Side-chain changes in a minibinder against an Ekhidna tetratricopeptide repeat protein

Our target is a tetratricopeptide repeat-containing protein from Ekhidna.

Here is its sequence: MRKNLFILFTALCSITVLANGQFEKAMGKNIPAMFTAETPEALQGVINQLNRIGEAETNRWEPYYYIAFGYIRMSDMHENGEEKDRFLDLALEAVEKAENIKPNDSELEAMRGYVHMMRLVVDPATRGMKYSGMAFASFQKAVQLDPTNPRAHYLLGRMQYGTAQFMGAGDGGACESFANAKALFAEEENADNPLAPTWGNETNNEVISMICEKGGE

And here is the starting minibinder: MTLEEIAKRIVDQAIKYADNEEELYLVFFFEHFAAFLQNPGPDDVKELRELFRKKLEEYVKENS

In silico complex, binder last:
């Protein structure tokens, strides 16, 4: 009994290590594929693979985070509002699955805000007031949860600029938010979790160039 | 999307949803905001507002 208990404990630790190594390999392949897929069919294939990984590794939030991003991209690839909404429903479901594993996470709250922002885009005339409020609340909460999250600052900046254009408030603090994001992207480290999100730096630099630097030159 | 295409989309939404002047401003605001969120590059609000105004005037004349 005592010797067998030691063996079982050691075997369980070995199995856990192997599962994590396979998980990181599978994610390392599928995350870049999610970002680079150019057709709905290719993107859906990657999402399906991420789903299988998440079902096999029920204590990991990262597959569902990237599934949510994938479904936001699927929504953008379609023109029909009902199809866009179907994919955004799937994106929100993925966010909620990830939140059940890792509650009160800044990246997941920023992703939730991103889904709300895309809901507004589908039908601005009827959704604008509600979903702009929900997106702002999510992005502000994401910054509160982790003030060093560059994606949260970037996404907040996009909402600030759009709103300020109609209120006569210049950039509404957006260019400061984009500058904060830029500085935080430059200092971002993922040593503790190599699967943590790293996207947003290139798009943030693009918006700075288009919005903040035009008048400065 | 071009400014002309954006203006037409906003007019189509205003005709569909707006029943008064206040709702026209809300439709214009949120439709332009959505266009910016999709493509942040072109944001000449003054030019877009003028195109919107012109297309609405054409609609009113044709349906009066």
């Amino acid at each position: 009994m005592r010797k067998n208990l030691f063996i079982l404990f050691t075997a369980l630790c070995s199995i856990t290590v192997l599962a994590n190594g396979q998980f990181e390999k599978a994610m390392g392949k599928n995350i870049p594929a999610m970002f680079t897929a150019e057709t709905p069919e290719a993107l859906q294939g990657v999402i399906n693979q991420l789903n299988r990984i998440g079902e096999a590794e029920t204590n990991r939030w990262e597959p569902y985070y990237y599934i949510a991003f994938g479904y936001i991209r699927m929504s953008d690839m379609h023109e029909n509002g009902e199809e866009k909404d179907r994919f955004l429903d799937l994106a929100l479901e993925a966010v909620e699955k990830a939140e059940n594993i890792k509650p009160n996470d800044s990246e997941l709250e920023a992703m939730r805000g991103y889904v709300h922002m895309m809901r507004l885009v589908v039908d601005p005339a009827t959704r604008g007031m509600k979903y702009s409020g929900m997106a702002f609340a999510s992005f502000q909460k994401a910054v509160q949860l982790d003030p060093t999250n560059p994606r949260a600052h970037y996404l907040l900046g996009r909402m600030q600029y759009g709103t300020a254009q109609f209120m006569g408030a210049g950039d509404g603090g957006a260019c400061e938010s984009f500058a904060n994001a830029k500085a935080l992207f430059a200092e971002e480290e993922n040593a503790d979790n190599p699967l943590a999100p790293t996207w947003g730096n290139e798009t943030n630099n693009e918006v700075i160039s288009m919005i903040c630097e035009k008048g400065g030159e | 999307m071009t400014l002309e295409e954006i203006a037409k989309r906003i007019v189509d939404q205003a005709i569909k949803y707006a029943d008064n002047e206040e709702e026209l401003y809300l439709v214009f605001f949120f439709e332009h905001f959505a266009a910016f969120l999709q493509n942040p590059g072109p944001d000449d609000v003054k030019e877009l507002r003028e195109l919107f105004r012109k297309k609405l005037e054409e609609y009113v004349k044709e349906n009066s």

Every structure and outcome that follows is a computed prediction, and none has been measured in an experiment.

We begin with F30E/F33Y, and predicted binding is weaker than for the starting design, our first incumbent. On the binder's second helix, Phe30 lies against target Pro124, Gly128 and Met129, while Phe33 meets target Leu120, Met159 and Gly162. The variant cannot be placed reliably on the target. A charge and a hydroxyl probably suit these nonpolar surfaces poorly, but we cannot separate their effects.

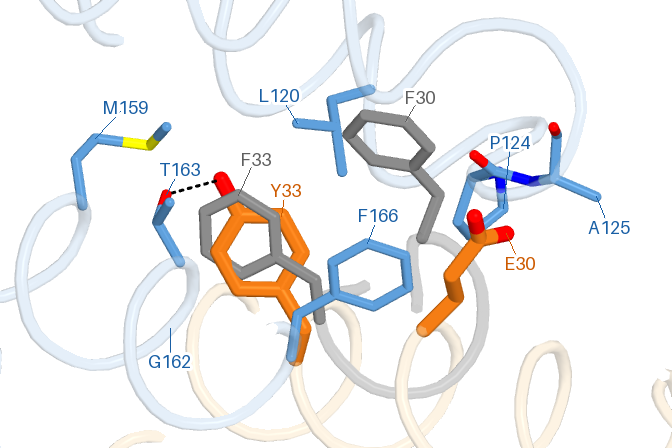
F30E/F33Y is shown with target Leu120, Pro124, Met159 and Gly162, with old side chains gray, new ones orange and target residues blue. These views use one predicted model apiece and draw its polar contacts as dashes; a bond that most other predictions lack is treated as absent in the text.

With F30I/H32L, predicted affinity is lower. Binder His32 has no consistent contact to lose, whereas position 30 gives up the ring lying on target Pro124, Gly128 and Met129. That makes the ring the likelier cause, though there is no dependable bound structure to check.

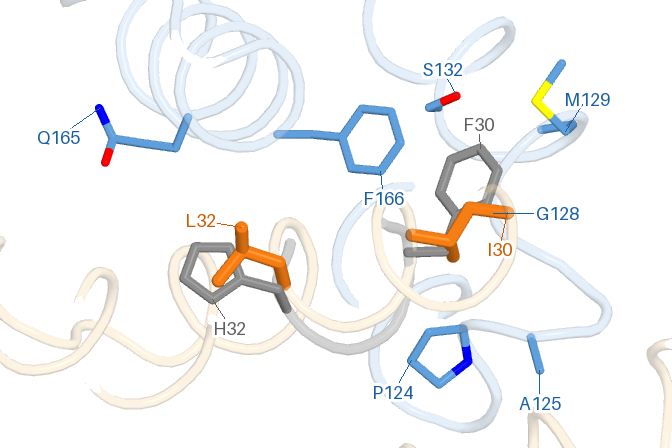
F30I/H32L appears with target Pro124, Gly128, Met129, Gln165 and Phe166.

F30V on its own weakens predicted binding and leaves the binder's placement uncertain. Now we can assign the loss to position 30. Valine is nonpolar but short and branched, so it probably cannot cover the surface around target Gly128 as a flat ring does.

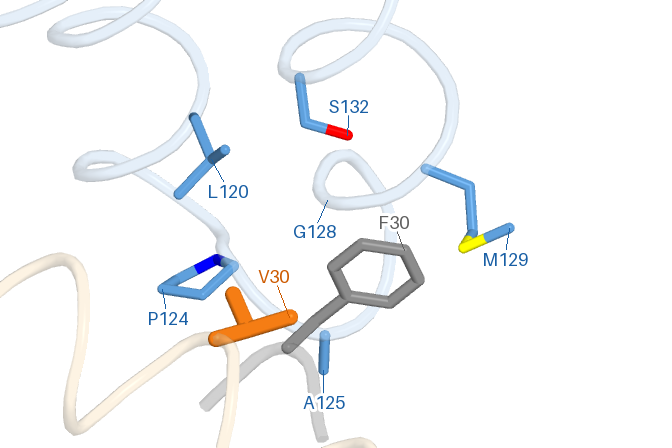
F30V is drawn beside target Pro124, Gly128 and Met129.

Next comes F33G, for which predicted affinity is lower. Glycine removes the side chain that reaches target Leu120, Met159 and Gly162, and no reliable complex emerges. Both the lost packing and glycine's tendency to loosen a helix may contribute.

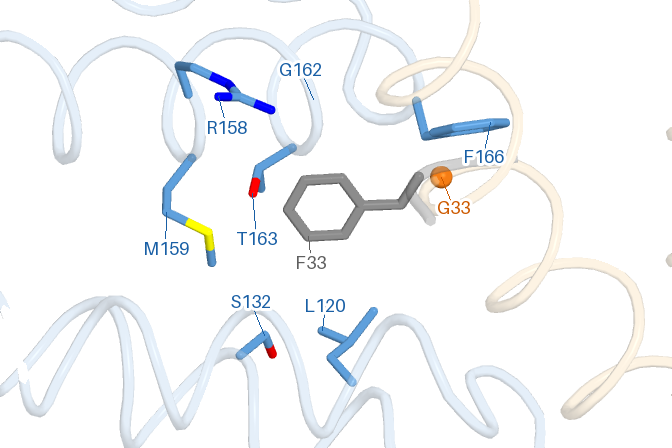
F33G, with the variant laid onto the earlier design's pose, is shown with target Leu120, Met159 and Gly162.

H32F/F33L leaves predicted affinity about the same. The binder's new Phe32 reaches target Gln165 and Phe166, while Leu33 keeps only target Gly162 of its former partners. Elsewhere, binder Glu31 and Arg49 gain hydrogen bonds to the target backbone, and contacts with target Arg158 and Val207 are lost. Gains and losses may cancel, and the starting design remains the incumbent.

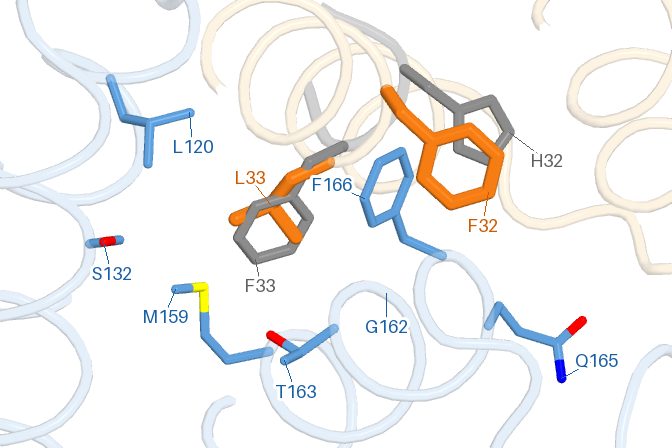
H32F/F33L is seen with target Leu120, Gly162, Gln165 and Phe166.

For E31L/V45E, predicted binding is weaker. In the incumbent, binder Glu31 rests on target Pro124, and Val45, on the binder's third helix, touches target Gln165. One site loses a charge and the other gains one, but without a trustworthy pose we cannot say which matters.

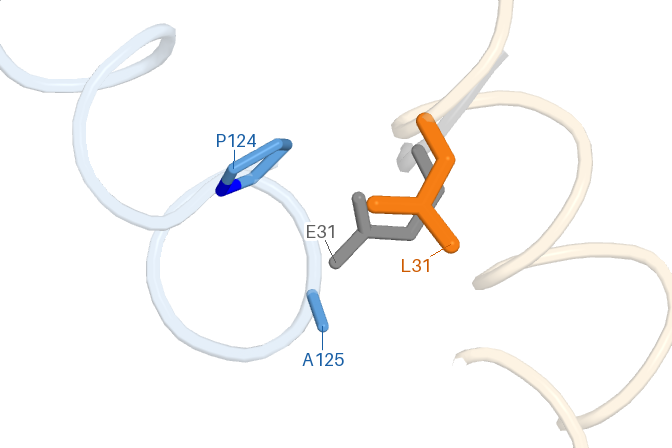
E31L is shown beside target Pro124 and Ala125.

Now take F36V/G41D, whose predicted affinity is much higher. Binder Phe36 spans target Arg158, Tyr161, Gly162 and Ile211, whereas the smaller valine keeps just Tyr161 and Gly162. In the binder's following loop, Asp41 settles against target Met210, which glycine only grazes. Binder Tyr25 and His32 gain contacts too, and Glu31 hydrogen-bonds to the backbone of target Ala125. Perhaps removing a bulky ring lets the helix seat better, but neither change is tested alone. We carry both forward in the new incumbent.

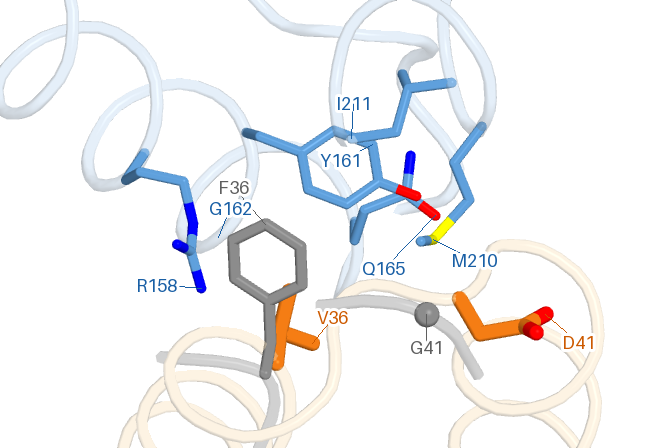
F36V/G41D appears with target Arg158, Tyr161, Gly162, Met210 and Ile211.

F28H/E31P makes predicted binding much weaker. Binder position 28 still touches target Phe166, and position 31 still touches target Pro124, but the hydrogen bond to target Ala125 disappears. Binder Tyr25, Leu26 and Val27 also lose contacts. This would fit proline distorting the second helix, although the histidine may share the blame.

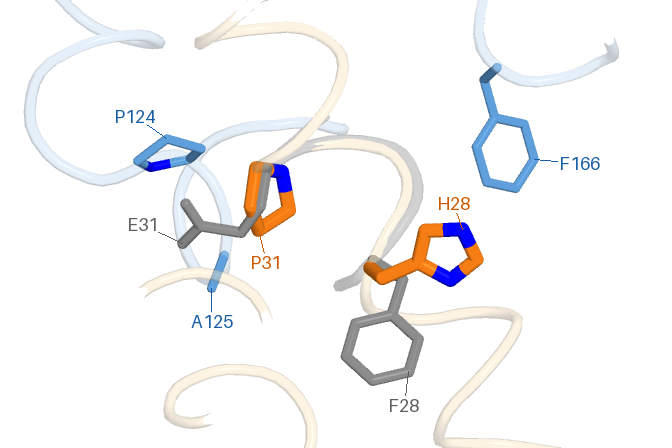
F28H/E31P is drawn with target Pro124, Ala125 and Phe166.

Predicted affinity for Y25R/P40A is much lower. Binder Tyr25 leans on target Phe166, which arginine hardly reaches. In the binder's loop, Pro40 lies against target Tyr161 and hydrogen-bonds to it through its own backbone, and alanine keeps neither interaction. Proline's rigidity may hold that loop in position, but the lost aromatic contact could matter as well.

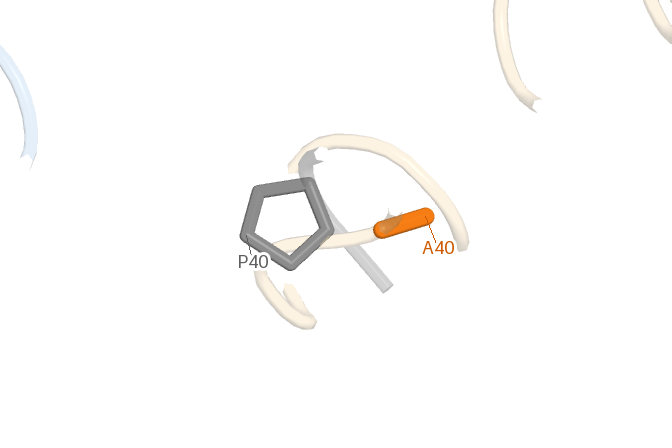
P40A is shown with the old binder laid onto the new pose and no target residue near enough to draw.

With F33H/P42M, we get much weaker predicted binding. Binder His33 makes a hydrogen bond to the backbone of target Met159, but loses phenylalanine's contacts with target Leu120 and Thr163. At the start of the binder's third helix, Met42 trades proline's packing against target Met210 for a bond between backbones. The new bonds apparently do not repay the cost, which may come from burying a polar ring, losing a rigid proline, or both.

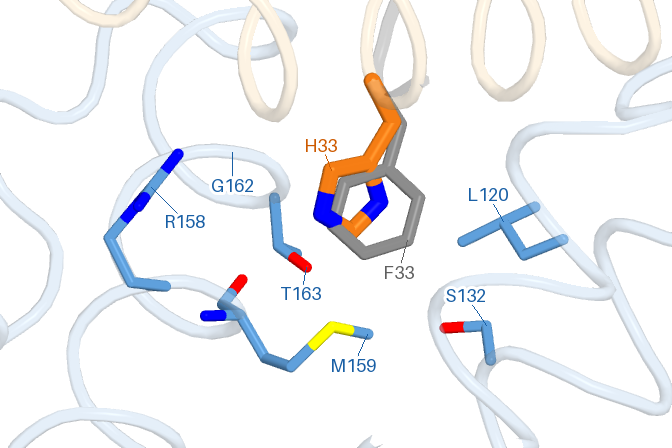
F33H sits among target Leu120, Met159, Gly162 and Thr163.

F30Y/F33W gives lower predicted affinity. Binder Tyr30 keeps the same partners as phenylalanine. Binder Trp33 adds target Ser132 and a hydrogen bond to the Met159 backbone but loses Thr163, and binder Leu26 comes away from target Met129. The larger, more polar rings may fit less comfortably, though the contacts give no clear explanation.

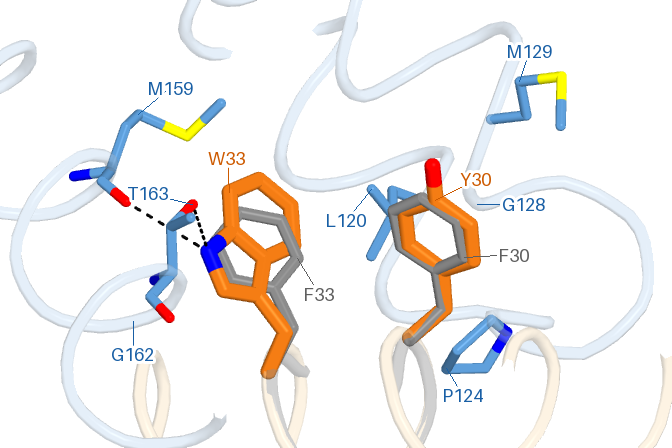
F30Y/F33W is pictured with target Leu120, Pro124, Met129 and Met159.

When we try H32F alone, predicted binding is stronger. In this incumbent, binder His32 already touches target Gln165 and Phe166, and phenylalanine keeps both. Binder Val36 gains target Gln165, while binder Arg49 loses target Phe166. With the partners at position 32 unchanged, the likely benefit is a less polar ring beside the target's phenylalanine. This variant becomes the incumbent.

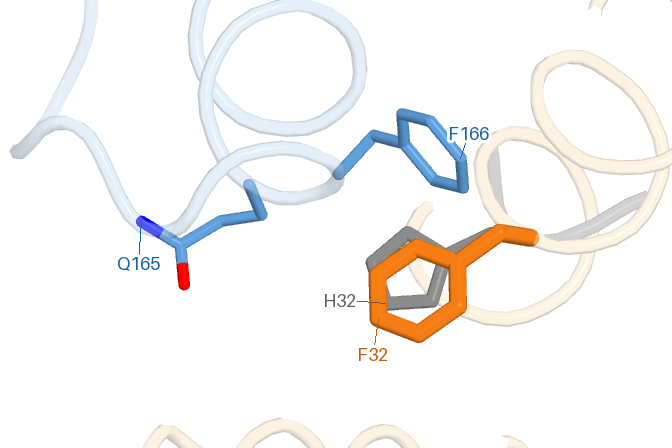
H32F is shown next to target Gln165 and Phe166.

On that background, F33L leaves predicted binding essentially unchanged. Leucine retains target Leu120, Gly162 and Thr163 and lets go of Met159. So binder position 33 seems to need a nonpolar side chain of suitable size, which need not be aromatic. The incumbent keeps Phe33.

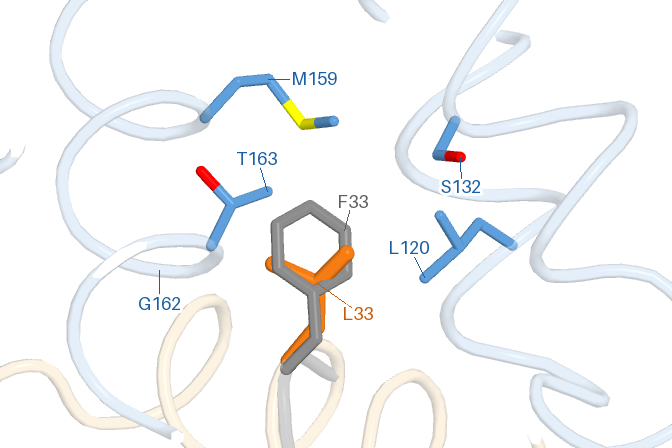
F33L appears with target Leu120, Met159, Gly162 and Thr163.

For V36T, predicted affinity is much lower. Binder Val36 nestles against target Tyr161, Gly162 and Gln165, but threonine only brushes target Arg158 and Gly162. The two side chains have nearly the same shape, with a hydroxyl replacing a methyl. We can infer that this spot favors a nonpolar group, perhaps because a hydroxyl must shed water to pack there.

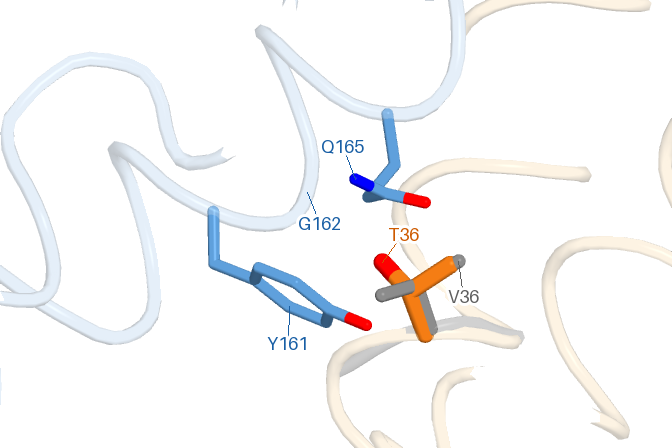
V36T is drawn against target Tyr161, Gly162 and Gln165.

F29M/F30I yields much weaker predicted binding. Binder Met29 keeps target Phe166 but loses Thr163. Binder Ile30 still meets target Pro124, Gly128 and Met129, yet its neighbors Leu26 and Ala34 lose target Met129 and Val121, respectively. Both changes remove a ring and either could be costly, though the result agrees with the earlier loss from valine at position 30.

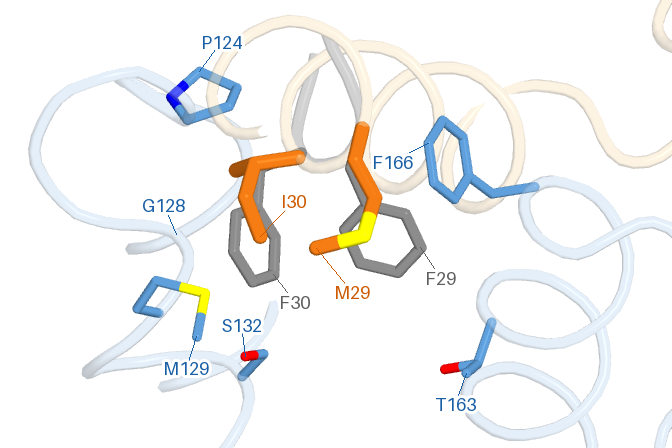
F29M/F30I is seen with target Pro124, Gly128, Met129, Thr163 and Phe166.

With F28A/F33L, predicted affinity is higher. Binder Ala28 gives up most of phenylalanine's contact with target Phe166, and binder Leu33 holds target Leu120 and Gly162 while losing Met159 and Thr163. Meanwhile, binder Phe30 gains target Ser132, and binder Arg49 gains target Gly168. Since F33L alone is neutral, the benefit probably comes from F28A, at least alongside leucine. Trimming that ring may relieve crowding around target Phe166. We keep both changes.

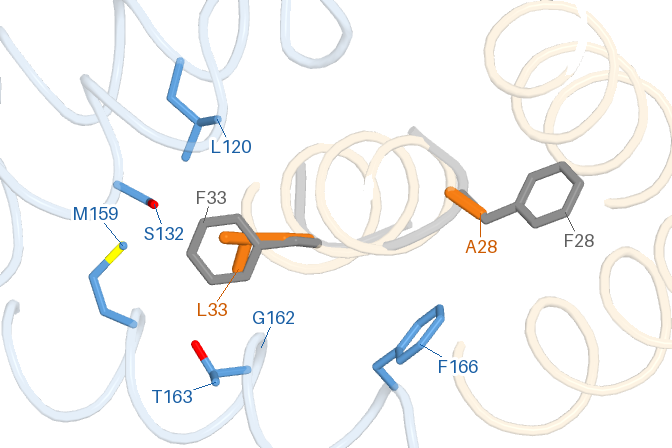
F28A/F33L is shown with target Leu120, Ser132, Gly162 and Phe166.

That variant is the best design overall. It carries F28A/H32F/F33L/F36V/G41D, and its predicted binding is much stronger than that of the starting design.

Here is its sequence: MTLEEIAKRIVDQAIKYADNEEELYLVAFFEFLAAVLQNPDPDDVKELRELFRKKLEEYVKENS

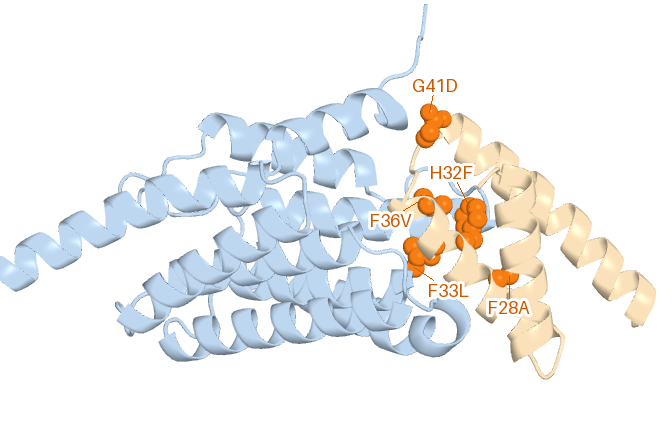
The whole final complex has the target in pale blue, the binder in pale orange and the side chains that differ from the start as orange spheres.

So what does this target want from a binder? The predictions favor a largely nonpolar helix face laid across two target stretches, Met117 to Ser132 and Arg158 to Phe166. On that binder helix, they favor phenylalanine at position 30, over target Pro124, Gly128 and Met129, and at position 32, beside target Gln165 and Phe166. Binder position 33 takes leucine or phenylalanine, and position 36 does well with a compact, nonpolar valine against target Tyr161 and Gly162. More bulk is not always preferred, since the best design has only alanine at position 28.

Around this core, the favored binder keeps Phe29 against target Phe166, Glu31 bonded to the backbone of target Ala125, and its Pro40, Asp41 and Pro42 segment against target Tyr161, Met210 and Ile211. The evidence for those choices comes from paired changes. Binder Leu37 also sits well within the modelled interface, though no variant tests it.

The predictions argue most directly against valine at binder position 30, glycine at 33 and threonine at 36. With less certainty, they discourage polar or oversized side chains at 30 and 33, a proline inside the second helix, and removing the prolines at 40 and 42. An extra hydrogen bond is no guarantee of higher predicted affinity here, and well-fitted nonpolar packing appears to count for more.